# A minibinder against TsaE, mutation by mutation

The starting design was a 64-residue helical minibinder, modelled lying across strands, loops and helices of the tRNA threonylcarbamoyladenosine biosynthesis protein TsaE from Synechocystis.

Target sequence: MNENSMEFFLPDLNATDQWGQQLAQQLPLGTIILLQGDLGAGKTSLVQGLGRGLGITGEIVSPTFTIVNEYREGKMPLYHLDLYRLNTLEVEYLYPEQYWQGEDFPLGITAVEWPERLPQLPSQYLQIQLCHQGEGRSIALTAQDWAMDLKELLPPS

Starting binder sequence: SRVERLIKRFEIAAKQIPPSLTAEEIVRIFLEDNPSSVEAAARSSTPEELEAMLEEMRRIARQR

The two are predicted to dock like this:
């Protein structure tokens, strides 16, 4: 059995942003990222880094009010979801699976904040848990049914 | 339908947007932030159905 989890430290938000930029260059089409962490843990900073790495020049902000922000400008689409304010029925009605089915929406990277609200996890995903630690944060990286070696995703030493 | 799903998602989102924005501003922001969803709805809809969707969104925004 392969243990697909790793832990490491990012010293500040700039490092978080830069790691997001690296991920954008490495992650394949259709990747679903589940972002866990308390408010202010750096989830949105990571998504901003992802957007920059994809070549998105517009402002990337947490879609807490709009629920989904869809970005088509870059190398591949970025679908940024924030489920914080939704109950189970609302998440079901949102039908987040539409973003990774490859039917109505071109495949890209789907980044989900507050994935605990999902009634059912996708069959494949990359989970990133961010926990505040001083000026930085610890990262717990876990994969489900994932083909890449997680060591390849580590930030440079 | 894709139109019905998008209207429902707008209804949920509109409840959470501060009341300082006008109904027209809320609809515009939502559509601008969700171009792929709008395009998917448009592919399965007549112009009349799309206009009805926009009117329903405006109605929802006015009543939030």
């Amino acid at each position: 059995m392969n243990e697909n989890s790793m832990e490491f430290f990012l010293p500040d938000l700039n490092a978080t942003d830069q790691w997001g930029q690296q991920l954008a260059q490495q992650l394949p089409l259709g990747t679903i990222i589940l972002l866990q962490g308390d408010l202010g843990a750096g989830k949105t900073s990571l998504v901003q880094g992802l957007g920059r790495g994809l070549g998105i020049t517009g402002e990337i902000v947490s879609p807490t009010f709009t629920i989904v922000n869809e970005y088509r400008e870059g190398k591949m689409p970025l679908y940024h979801l924030d489920l914080y304010r939704l109950n189970t029925l609302e998440v079901e009605y949102l039908y987040p699976e539409q973003y990774w089915q490859g039917e109505d929406f071109p495949l890209g990277i789907t980044a989900v904040e507050w994935p605990e609200r999902l009634p059912q996890l996708p069959s494949q995903y990359l989970q990133i848990q961010l926990c505040h630690q001083g000026e930085g944060r610890s990262i717990a990286l876990t994969a489900q049914d994932w083909a890449m070696d997680l060591k390849e995703l580590l930030p440079p030493s | 339908s894709r139109v019905e799903r998008l209207i429902k998602r707008f209804e949920i989102a509109a409840k959470q947007i501060p009341p300082s924005l006008t109904a027209e501003e809320i609809v515009r922001i939502f559509l601008e932030d969700n171009p792929s969803s709008v395009e998917a709805a448009a592919r399965s809809s007549t112009p009349e159905e799309l206009e009805a969707m926009l009117e329903e969104m405006r109605r929802i925004a006015r009543q939030r």

Nothing was measured in a lab: the structures were predicted, and each effect was judged from the computed interface.

The binder's first helix ran from the target's Asp104 to its Phe65 and Arg85, with binder Arg9 forming a salt bridge to the target's Glu70 along the way. The end of the second helix and the start of the third met that same glutamate through backbone hydrogen bonds, and the third helix continued past the target's Arg72 and Phe105.

## Ile12Met and Ser37Tyr

This double mutant scored far below the starting design. Binder Ile12 had rested against the target's Leu86 and Glu90, while Ser37 hydrogen-bonded to target Glu70 and touched Phe105. The mutant could not be placed reliably. A tyrosine may be too large for the serine's niche, but the loss cannot be assigned to either mutation alone.

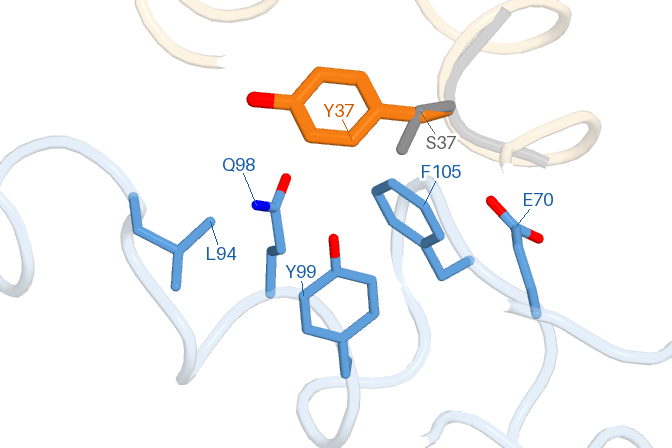
Ser37Tyr, with the old side chain in gray, the new one in orange, and target residues including Glu70, Tyr99 and Phe105 in blue. Dashes in these pictures mark polar contacts in a single prediction; a bond that most other predictions lack is treated as absent in the text.

## Ala13Leu

Ala13Leu was computed to be unfavorable relative to the start. The alanine, in the first helix, had sat against the target's Thr66. Leucine may need more room than that loop allows, although the mutant's position was too uncertain to confirm crowding.

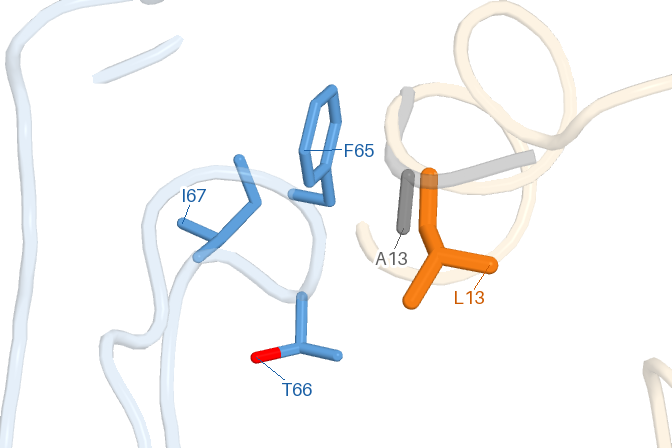
Ala13Leu beside the target's Phe65, Thr66 and Ile67.

## Pro35Asn

With Pro35Asn, the modelled interface deteriorated sharply. The proline had opened the third helix and touched the target's Arg72; without it, no dependable arrangement emerged. Proline restricts the backbone, so it may have held its neighbors in position to meet target Glu70.

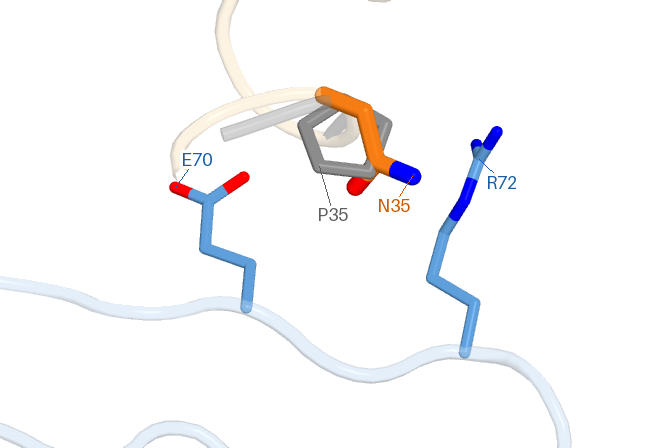
Pro35Asn, laid onto the earlier design's pose, with the target's Glu70 and Arg72.

## Ile12Tyr

The Ile12Tyr mutant scored below the start, which remained the running best. A long aromatic side chain replaced the branched one that had fitted against the target's Leu86 and Glu90. A shape mismatch is plausible, but the prediction left the binder's placement unresolved.

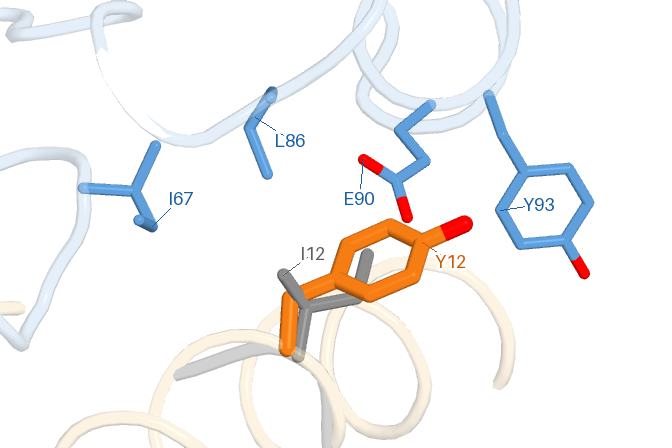
Ile12Tyr among the target's Ile67, Leu86, Glu90 and Tyr93.

## Ser36Gln

Ser36Gln scored about level with the start and was not kept. This third-helix position retained its backbone hydrogen bond to target Glu70 and its contact with Phe105. The longer glutamine also reached the target's Arg72 and hydrogen-bonded to Tyr79. There was evidently room, but the cost of taking a polar amide out of water may have offset the new contacts.

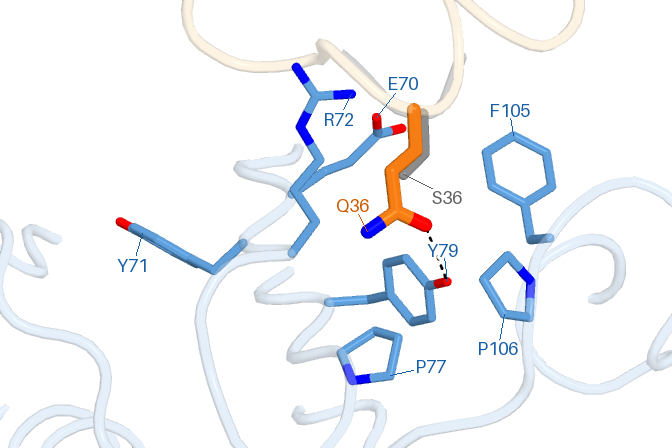
Ser36Gln with the target's Glu70, Arg72, Tyr79 and Phe105.

## Leu31Val

Leu31Val was computed to be neutral, and leucine stayed. Neither side chain made a lasting contact with the target from this spot in the second helix, which fits the lack of an effect.

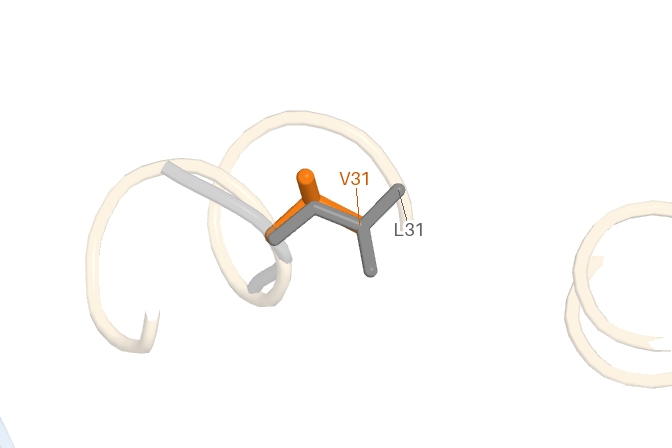
Leu31Val, with no target residue near enough to be drawn.

## Gln16Phe

The modelled interface improved with Gln16Phe, making this mutant the running best. At the end of the first helix, glutamine had lain against the target's Phe65 and Arg85. Phenylalanine kept both and added Leu86. Elsewhere, binder Leu21 and Ile29 now met target Phe65, and binder Ala13 reached target Ile67. An aromatic ring probably suits this largely nonpolar patch better than an amide, helping a hydrophobic cluster form.

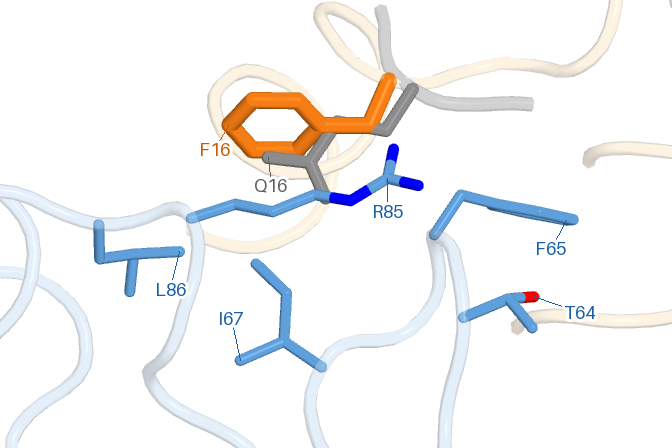
Gln16Phe near the target's Phe65, Ile67, Arg85 and Leu86.

## Asp33Asn

Added to Phe16, Asp33Asn scored above the running best and was carried forward. At the end of the second helix, asparagine preserved the contact with target Asn69 and the backbone-to-backbone hydrogen bond with Glu70, while losing a contact with Thr66. The contacts alone do not explain the gain. Removing a negative charge near the target's Glu70 may have eased repulsion.

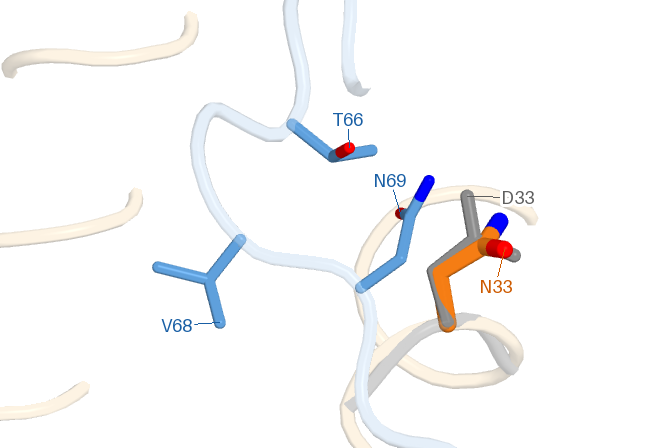
Asp33Asn alongside the target's Thr66, Val68 and Asn69.

## Ile12Val

Ile12Val was computed to be unfavorable. In the running best, the isoleucine touched the target's Ile67, Glu90 and Tyr93, whereas valine, one carbon smaller, met only Leu86. Together with the tyrosine result, this suggests a site that is particular about size and shape.

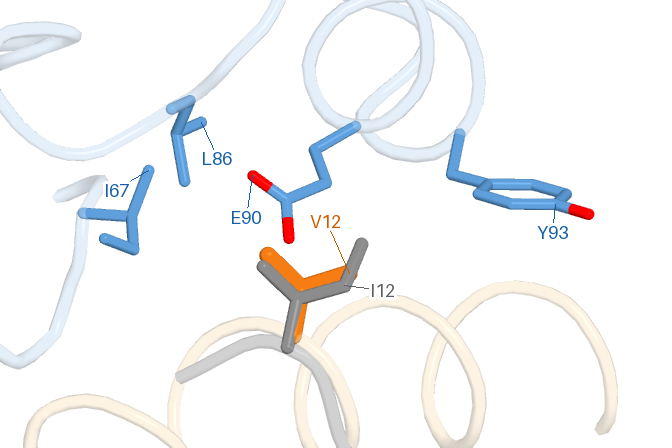
Ile12Val with the target's Ile67, Leu86, Glu90 and Tyr93.

## Lys8Tyr

The Lys8Tyr mutant scored about the same as the running best and was set aside. Lysine had leaned on the target's Tyr93 from the first helix, but tyrosine found no consistent partner. Binder Ile12 also lost touch with target Glu90 and Tyr93, so those particular contacts appear dispensable, and their loss may not be what hurt Val12.

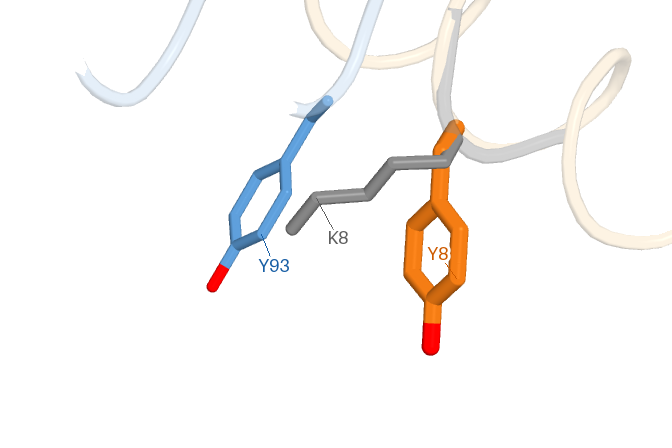
Lys8Tyr next to the target's Tyr93.

## Arg9Leu

Arg9Leu scored far below the running best. From the first helix, arginine had paired with the target's Glu70, hydrogen-bonded to Tyr99 and lain along Leu94. Leucine offered only nonpolar contacts with target Ile67 and Leu94. Binder Asn34 and Ser37 also lost their interactions with Glu70, although Ser36 gained a hydrogen bond to it. The arginine probably both balances the glutamate's charge and organizes the polar network around it.

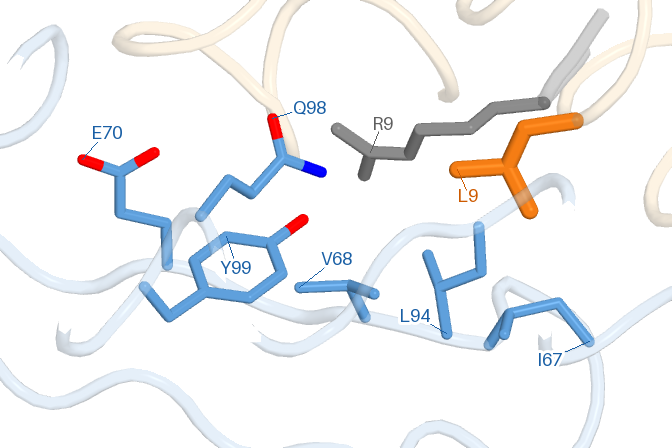
Arg9Leu among the target's Ile67, Glu70, Leu94 and Tyr99.

## Ile17Ala

Ile17Ala was computed to be favorable and joined Phe16 and Asn33 in the running best. In the loop after the first helix, isoleucine had only grazed the target's Phe65. Alanine settled against that ring, and binder Ala13 and Ile26 gained contacts with it too. The smaller side chain may have let the surrounding residues close in.

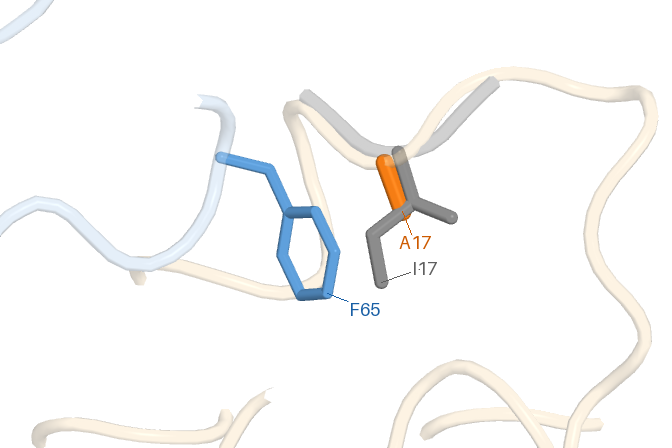
Ile17Ala beside the target's Phe65.

## Arg9Gln

The modelled interface deteriorated with Arg9Gln. Glutamine touched the target's Leu94 and hydrogen-bonded to its backbone, but the salt bridge to Glu70 and the bond to Tyr99 were gone. Among other shifts, binder Asn34 lost its contact with target Glu70 and Ser37 its backbone bond, while Pro35 and Ser36 gained interactions there. Neither neutral replacement matched arginine, pointing to a need for its charge and reach.

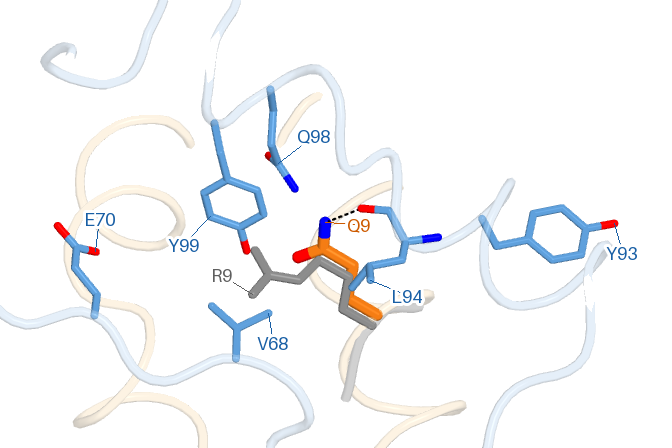
Arg9Gln with the target's Glu70, Leu94, Gln98 and Tyr99.

## Arg5Glu and Pro35Tyr

Together, Arg5Glu and Pro35Tyr were computed to be strongly unfavorable. In the first helix, Glu5 gave up arginine's contact with the target's Tyr95. Tyr35 still touched target Arg72 and added Glu70, while binder Phe16 lost target Ile67 and Asn34 lost Glu70. Reversing a charge near an acidic surface could be costly, as could losing proline's rigidity, and this mutant does not separate the two.

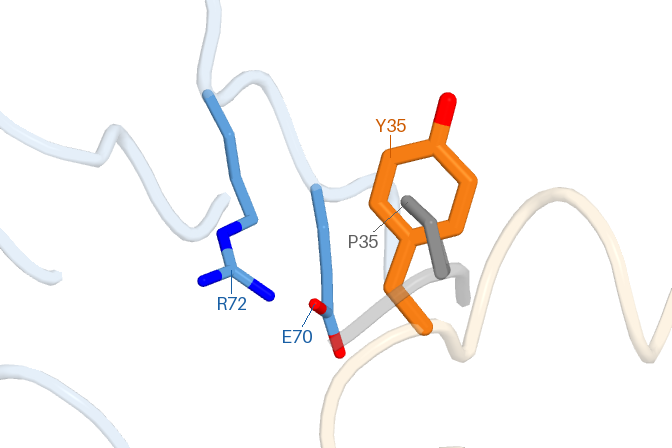
Pro35Tyr near the target's Glu70 and Arg72.

## Arg2Lys

Arg2Lys scored on a par with the running best and was not retained. At the start of the first helix, lysine reproduced arginine's packing and salt bridge with the target's Asp104. Either positive side chain seemed to serve equally well.

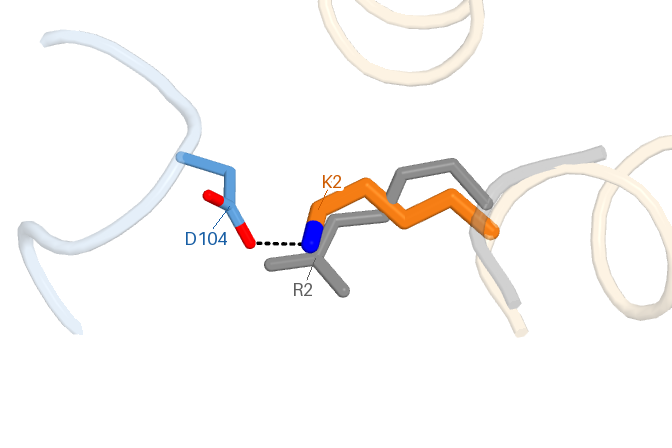
Arg2Lys next to the target's Asp104.

## Arg43His

The computed effect of Arg43His was negligible, so arginine stayed. Its hydrogen bond from the third helix to the backbone of target Asp104 disappeared in the mutant, and histidine made no stable replacement. That bond probably contributed little, as is common where water can take over.

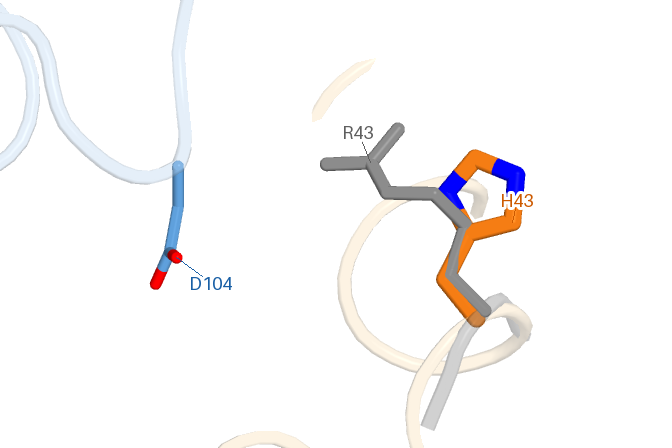
Arg43His with the target's Asp104.

## Ile26Ser

Ile26Ser scored much like the running best and was not adopted. Isoleucine in the second helix had pressed against the target's Phe65, which serine merely brushed. Binder Pro18 picked up a contact with the same ring, possibly compensating.

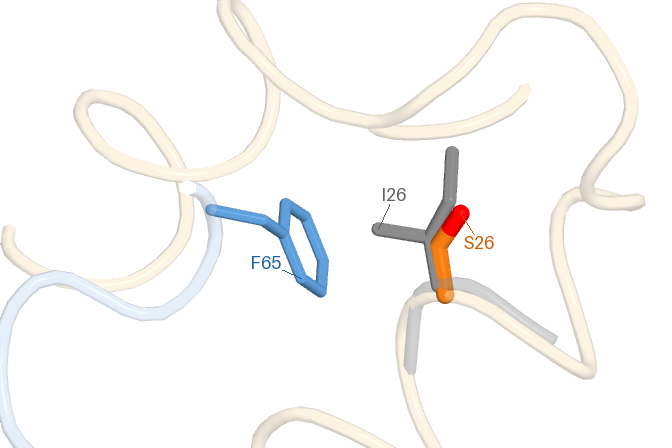
Ile26Ser near the target's Phe65.

## Arg2Tyr and Ser36Ile

With Arg2Tyr and Ser36Ile, the modelled interface improved, and both were kept. Tyr2 exchanged the salt bridge to target Asp104 for a hydrogen bond and also reached Phe105. Ile36 retained the backbone bond to target Glu70 and the contact with Phe105, while spreading across Arg72, Pro77, Tyr79 and Pro106. Binder Ala40 also met target Phe105, and Pro35 shifted from target Arg72 to Glu70.

Nonpolar bulk may suit this ring-rich patch better than the glutamine tried earlier. However, neither mutation was tested alone, so the credit belongs to the pair.

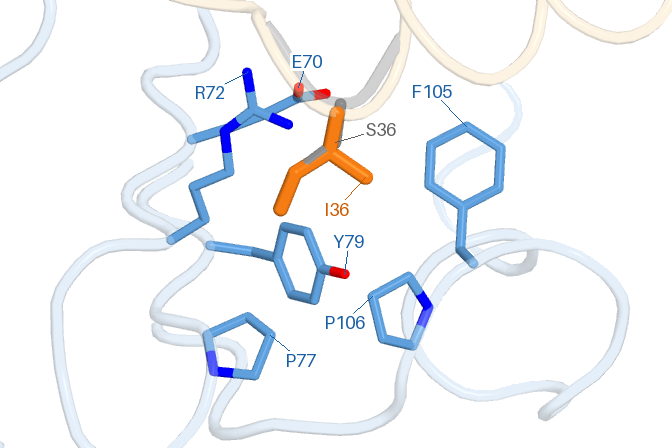
Ser36Ile among the target's Glu70, Arg72, Pro77, Tyr79, Phe105 and Pro106.

## The resulting design

The overall best design carried Arg2Tyr, Gln16Phe, Ile17Ala, Asp33Asn and Ser36Ile. It scored far above the start, and its interface was predicted with confidence.

Final binder sequence: SYVERLIKRFEIAAKFAPPSLTAEEIVRIFLENNPISVEAAARSSTPEELEAMLEEMRRIARQR

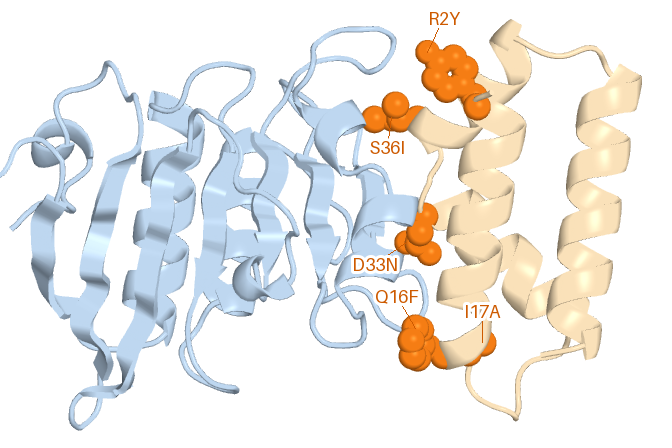
The whole final complex, with the target in pale blue, the binder in pale orange and the side chains that differ from the start as orange spheres.

## What TsaE wants from a binder

The predictions favor a polar center between two hydrophobic patches. At the center, the target's Glu70 is best served by arginine at binder position 9, backed by hydrogen bonds from positions 33, 36 and 37. Neutral asparagine is preferred to aspartate at 33.

Around the target's Phe65, the models favor an aromatic ring at binder position 16, small alanines at 13 and 17, and isoleucine nearby at 12. Around the target's Phe105, they favor binder Tyr2 and Ile36 in combination. Binder positions 8, 26, 31 and 43 tolerated the replacements tried, without benefit.

The predictions argue against neutralizing binder Arg9, putting leucine at 13, swapping Ile12 for tyrosine or valine, and giving up Pro35. Ile12Met, Ser37Tyr and Arg5Glu also warrant caution, though each appeared only as half of an unfavorable pair.